Refining a minibinder against an archaeal NusA-like protein

The starting design was a helical minibinder of 94 residues that could not be placed with confidence anywhere on its target, the transcription elongation factor NusA-like protein from Archaea. All structures and binding outcomes here were computed, and none was measured in an experiment.

Target sequence: MEEIRMMNAVQQLTRVMPKDCIIEENLVSFLIPSKLMGKAIGKKAVNIKELENSLKKRVEFVAEYEKAEDVFANALEVNYLSSKKTDSKIVLNLNSISKAKVMKNNSRMKRVKELIKRNYGAELVIK

Starting design: QRFRLDVNLSVEEAEALLDIVEEAARGEGEGRADRRLERFYEEAGFSEAKRRDIRQFLLRFYNAAFQGDPEPTPEGRRRFERASRRLREQVRRQ

The predicted pose of the binder on its target:
Amino acid sequence: MEEIRMMNAVQQLTRVMPKDCIIEENLVSFLIPSKLMGKAIGKKAVNIKELENSLKKRVEFVAEYEKAEDVFANALEVNYLSSKKTDSKIVLNLNSISKAKVMKNNSRMKRVKELIKRNYGAELVIK
Amino acid sequence: QRFRLDVNLSVEEAEALLDIVEEAARGEGEGRADRRLERFYEEAGFSEAKRRDIRQFLLRFYNAAFQGDPEPTPEGRRRFERASRRLREQVRRQ
Repeated sequence: MEEIRMMNAVQQLTRVMPKDCIIEENLVSFLIPSKLMGKAIGKKAVNIKELENSLKKRVEFVAEYEKAEDVFANALEVNYLSSKKTDSKIVLNLNSISKAKVMKNNSRMKRVKELIKRNYGAELVIK
Repeated sequence: QRFRLDVNLSVEEAEALLDIVEEAARGEGEGRADRRLERFYEEAGFSEAKRRDIRQFLLRFYNAAFQGDPEPTPEGRRRFERASRRLREQVRRQ
């Protein structure tokens, strides 16, 4: 129920309904429809700042896209060379620069992979 | 107008879910309610899609009870409990 309470706080402050969230000790990450990211963030990030004050945690927004690959690429600020899809796996091929960038953001990568598992039914793997 | 459980659940599953929801509404530790919810999903064998449907239902239900408050209020908890009882009665009549 903590997840539901956190998502309700976002909806009430921003009028954007989150799809999901991942709660950590000092951070909460929300999956937000990409078309509504600007509304959720607010002018000069006012909504994020108010949420952080209210929730007593850092706030991260992850943009939802139709393809899980695009959720990952956008959230980690990388491009992928290719993707291969099987029943329950998505294998992303990244160049070495993009791999290094992802590895520098290991905690964010793990949260984004969990959101993808929960919302797309797929395990995303980096090759 | 009236809140409905619009996820496909058996009567037993719906009552188990509502038991967890009522525990959370009493404010007796969201961590315990969250662990019960995870166990409920695992024991029922719910797909990720069904878990998403339940999550969206709970969000709508929570939002209706707490009406814009970022934290639960005593009045919101009472509304939540009353709505939960009505929903349980509807489920049992099916």

Each mutant was made from the best design so far, called the template, and compared with it. All changes were in the binder.

According to the prediction, the N63S mutant bound the target better than the starting design. The binder now had a defined pose, with Ser63 in its third helix hydrogen-bonded to target Asn8. The shorter side chain may have let the helix settle closer while still offering a polar group. This mutant became the template.

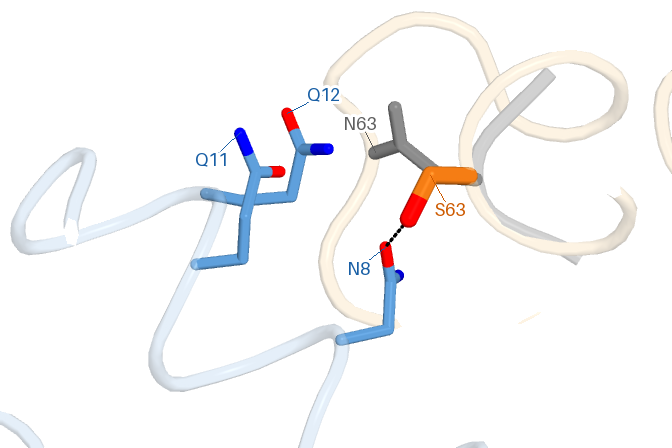
N63S beside target Asn8, Gln11 and Gln12, with the old side chain in gray, the new one in orange and target residues in blue. In every panel, a dashed line is a polar contact in that particular model; some don't hold up in repeat predictions, and the text doesn't count them.

With A33K, the binder was predicted to hold the target about as firmly. Ala33, in the second helix, had only grazed target Met1, and lysine found no lasting partner. Binder Tyr62 gained contact with Met1, while binder Asp34 lost it and binder Glu30 lost its salt bridge to target Arg5. The change was not kept.

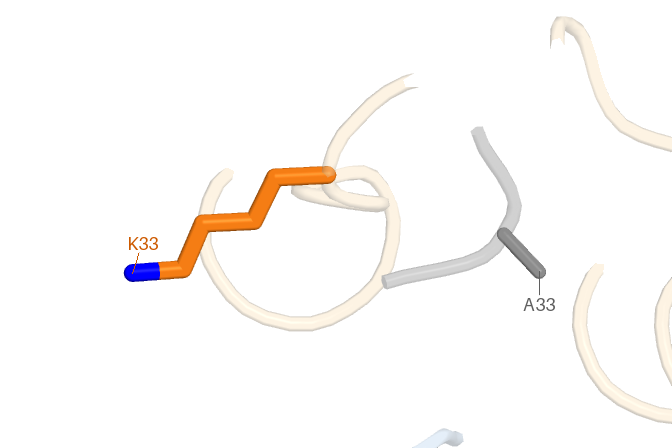
A33K, with the old binder laid onto the new pose and no target residue near enough to draw.

The modelled grip of the mutant carrying L58N and Y62H loosened greatly. In the template's third helix, Leu58 had rested against target Ile4, and Tyr62 against target Ile4, Arg5 and Asn8. The mutant had no reliable pose, perhaps because more polar side chains covered the isoleucine poorly, though the two effects could not be separated. Both changes were dropped.

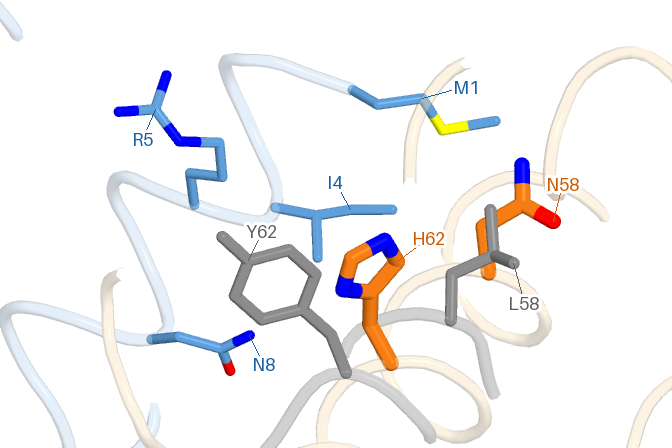
L58N and Y62H with target Met1, Ile4, Arg5 and Asn8.

The R52Y mutant was predicted to bind far worse than the template. Arg52, in the third helix, had hydrogen-bonded to the backbone of target Asn119, and with tyrosine the binder's placement became uncertain. A rigid ring probably could not reproduce arginine's flexible reach and array of hydrogen-bond donors. Arginine stayed.

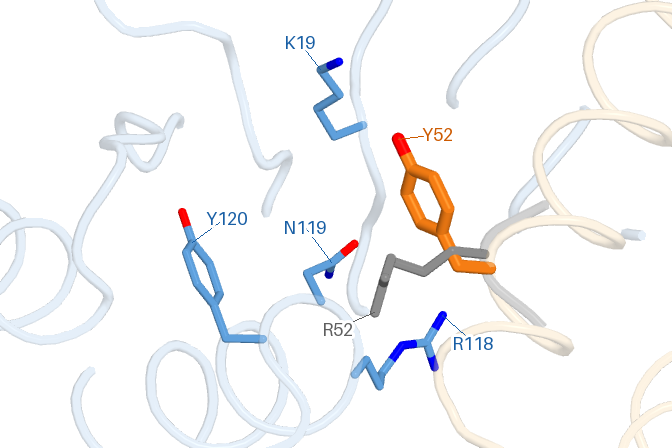
R52Y with target Lys19, Arg118, Asn119 and Tyr120.

With E48R, the binder held the target less firmly in the prediction. Glu48, also in the third helix, had lain against target Arg118. Arginine kept that contact and reached target Gly121, but binder Asp34 and Pro70 lost their packing against target Met1 and Ala9, respectively. A positive charge beside Arg118 may have been unfavorable, and the change was discarded.

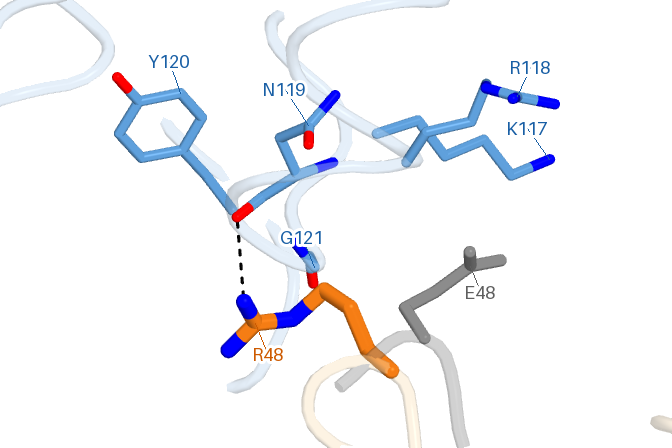
E48R with the target stretch from Lys117 to Gly121.

The computed grip of the mutant combining D34L and L59M loosened sharply, and no dependable pose remained. Binder Asp34 had hydrogen-bonded to the backbone of target Met1 and Glu2, which a leucine side chain cannot do, although it would remove a like charge near Glu2. Leu59, in the third helix, had nestled against target Met7, Asn8 and Met17. Either change could have been responsible, and neither was kept.

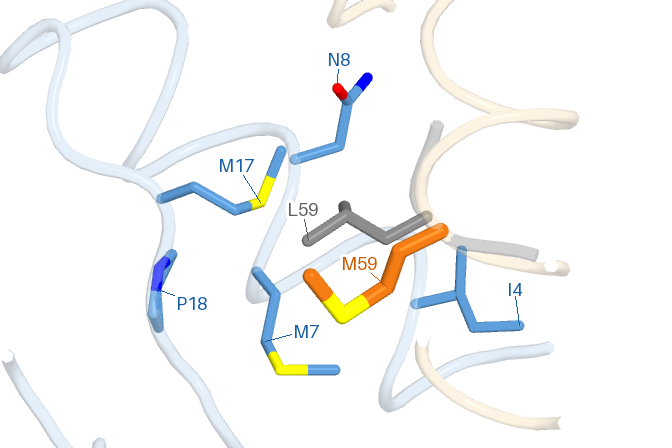
L59M in the double mutant, with target Ile4, Met7, Asn8, Met17 and Pro18.

According to the prediction, L59M alone bound worse than the template. Methionine still touched target Met7 and Met17 but traded Asn8 for Ile4. Hydrogen bonds from binder Gln56, Ser63 and Gly68 to target Lys19, Asn8 and Gln12, respectively, disappeared, so branched leucine seemed to seat the helix better and was retained. The loss was smaller than in the double mutant, suggesting that D34L had added harm there.

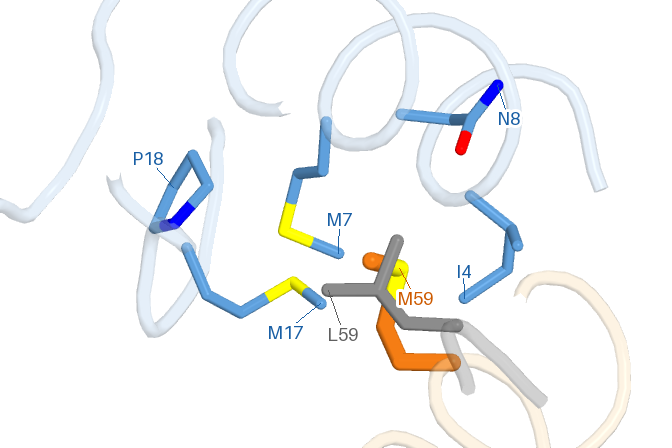
L59M alone, with target Ile4, Met7, Asn8, Met17 and Pro18.

With E30D and R52T, the binder was expected to hold the target less firmly, and it could no longer be placed reliably. Glu30, in a binder loop, had touched target Glu2 and formed a salt bridge with target Arg5, while binder Arg52 had reached the backbone of target Asn119. Both replacements were shorter, so either might have fallen short of its partner. The template stood.

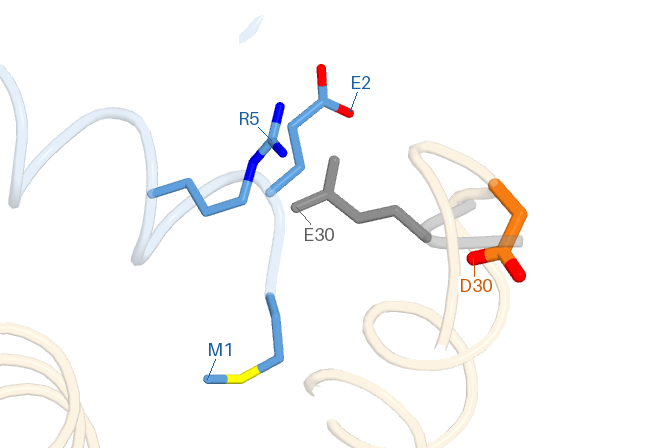
E30D with target Met1, Glu2 and Arg5.

The predicted grip of the Y62Q mutant loosened greatly. The binder's tyrosine had spanned target Ile4, Arg5 and Asn8, and glutamine left no convincing pose. Glutamine can form hydrogen bonds but lacks a broad aromatic face, which this patch of target helix appeared to need. Tyrosine stayed.

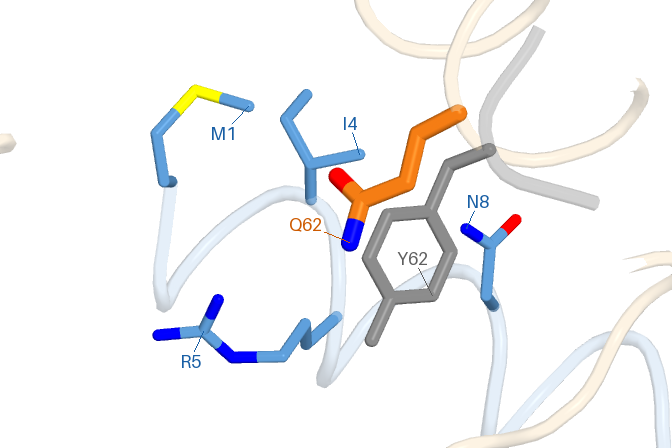
Y62Q with target Met1, Ile4, Arg5 and Asn8.

The mutant carrying R52L and L58K was computed to bind far worse than the template, with no settled placement. Leucine at binder position 52 had no side-chain donor for the backbone of target Asn119, and lysine at 58 put a charge where leucine had met target Ile4. Either was a plausible cause, and both were rejected.

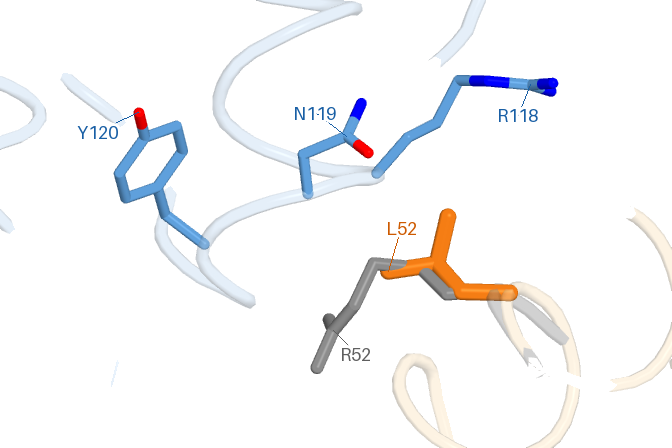
R52L with target Arg118, Asn119 and Tyr120, the mutant laid onto the earlier design's pose.

With A24V, the modelled binder held the target less firmly. Both alanine and valine at this first-helix position touched target Met1. Binder Tyr62 also gained contact with Met1, but in a binder loop, the Asp69 backbone lost its hydrogen bond to target Asn8 and Pro70 left target Ala9. The extra bulk may have tilted the binder, and alanine was retained.

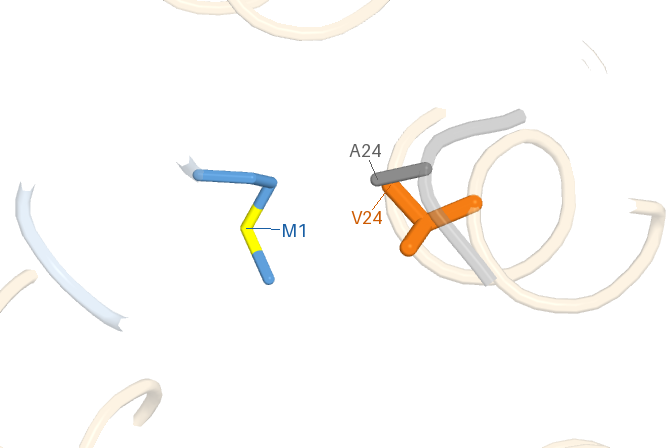
A24V with target Met1.

The predicted grip of the mutant combining Q56M and G68A neither tightened nor loosened appreciably. In the third helix, Met56 exchanged glutamine's hydrogen bond to the target Lys19 backbone for packing against target Met17 and Lys19. In the loop, Ala68 likewise touched target Gln12 in place of glycine's backbone hydrogen bond. The backbone bond to target Asn8 passed from binder Asp69 to Gln67, and binder Pro70 left target Ala9. Gains and losses may have cancelled, and the template was unchanged.

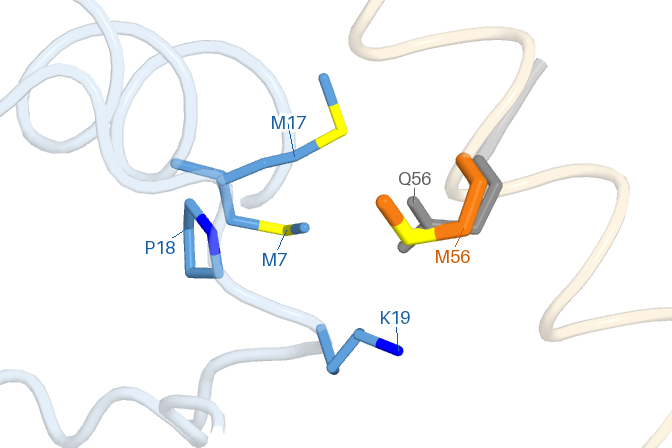
Q56M with target Met7, Met17, Pro18 and Lys19.

According to the prediction, the P70T mutant bound far better than the template. In the binder loop, proline had touched target Ala9, whereas threonine reached both Ala9 and Leu13. Binder Ser63 gained a backbone hydrogen bond to target Gln12, although binder Glu71 lost a salt bridge to target Arg5 and binder Glu30 approached the like charge of target Glu2. The loop may have fitted the target helix more snugly in this setting. The new template carried N63S and P70T.

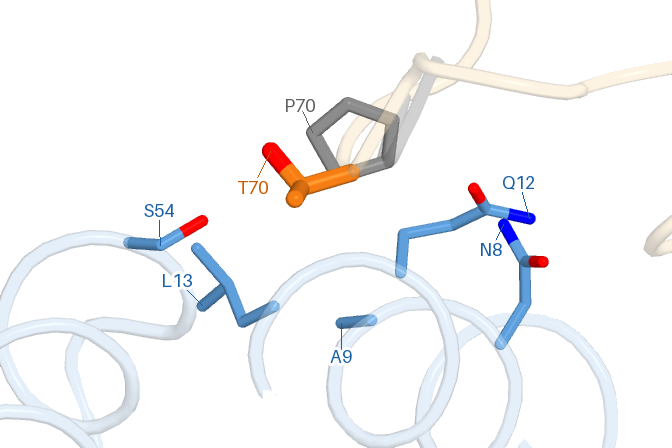
P70T with target Asn8, Ala9, Gln12, Leu13 and Ser54.

With Y62R, the binder was predicted to hold the target much less firmly. In this template, Tyr62 had covered target Met1, Ile4, Arg5 and Asn8, and with arginine the pose became uncertain. As with histidine and glutamine, losing the tyrosine ring was a likely cause, and repulsion from target Arg5 may have added to it. The change was dropped.

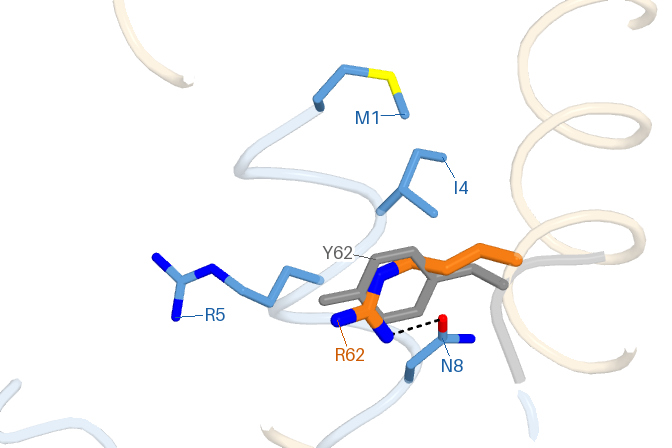
Y62R with target Met1, Ile4, Arg5 and Asn8.

The computed grip of the R52K mutant loosened greatly. Binder Arg52 had lain against target Asn119 and bonded to its backbone, whereas lysine only brushed that residue. Phe80, in the binder's fourth helix, also lost contact with target Met1. Since lysine preserved the positive charge, arginine's length and guanidinium group were probably what mattered. Arginine was kept.

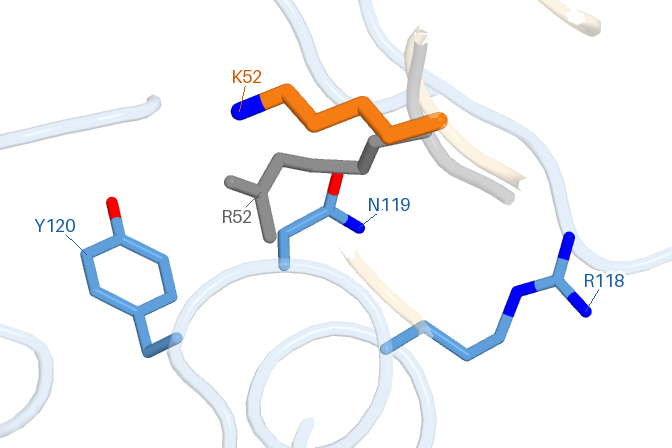
R52K with target Arg118, Asn119 and Tyr120.

The mutant carrying E48Y and F66M was predicted to bind better than the template. Binder Glu48 had by now only skimmed target Lys117 and Arg118, whereas Tyr48 lay against target Asn119, Tyr120 and Gly121. Farther along the third helix, Phe66 had scarcely reached target Asn8 and Gln12, whereas the more flexible Met66 settled against Asn8. Fuller packing at either site could explain the gain, and both changes were carried forward.

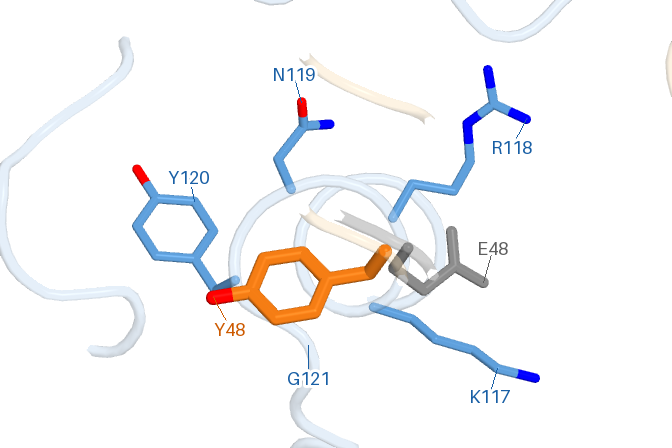
E48Y with the target stretch from Lys117 to Gly121.

With T70P, the binder held the target about as firmly in the prediction. The restored proline now touched target Ala9 and Leu13, just as threonine had, and binder Glu71 gained a hydrogen bond to target Ser54. The earlier gain may therefore have come from how the loop sat, something proline could also achieve once Tyr48 and Met66 were present. The template kept Thr70.

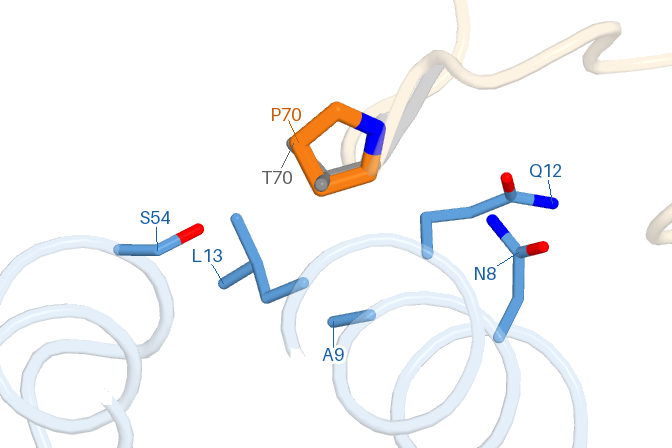
T70P with target Asn8, Ala9, Gln12, Leu13 and Ser54.

The best design overall carried E48Y, N63S, F66M and P70T. It had a confidently modelled interface and was predicted to bind far better than the starting design.

Final design: QRFRLDVNLSVEEAEALLDIVEEAARGEGEGRADRRLERFYEEAGFSYAKRRDIRQFLLRFYSAAMQGDTEPTPEGRRRFERASRRLREQVRRQ

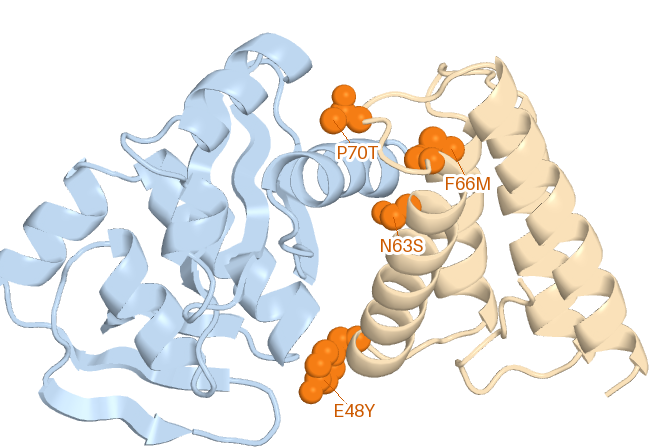
The whole final complex, with the target in pale blue, the binder in pale orange and side chains that differ from the start as orange spheres.

The predictions favored a binder whose third helix laid hydrophobic side chains along the target's N-terminal helix: leucine at 58 against target Ile4, leucine at 59 against target Met7, Asn8 and nearby Met17, and tyrosine at 62 across target Ile4, Arg5 and Asn8. Around this core they favored precise polar contacts, with a small serine at 63 for target Asn8 and arginine at 52 for the backbone of target Asn119. Aspartate at 34 probably helped by bonding to the start of the target chain. Binder Arg55 formed a salt bridge with target Asp20, though it was never varied.

At the edges, the predictions favored Tyr48 and Met66 as a pair, and a binder loop that reached target Ala9 and Leu13, with either threonine or proline at 70 in the final setting. They argued against replacing binder Arg52, Leu59 or Tyr62, even with substitutes as similar as lysine for arginine or methionine for leucine. They also disfavored the added bulk of valine at 24, arginine at 48 beside target Arg118 and, less certainly because it was only changed in pairs, a polar or charged side chain at 58.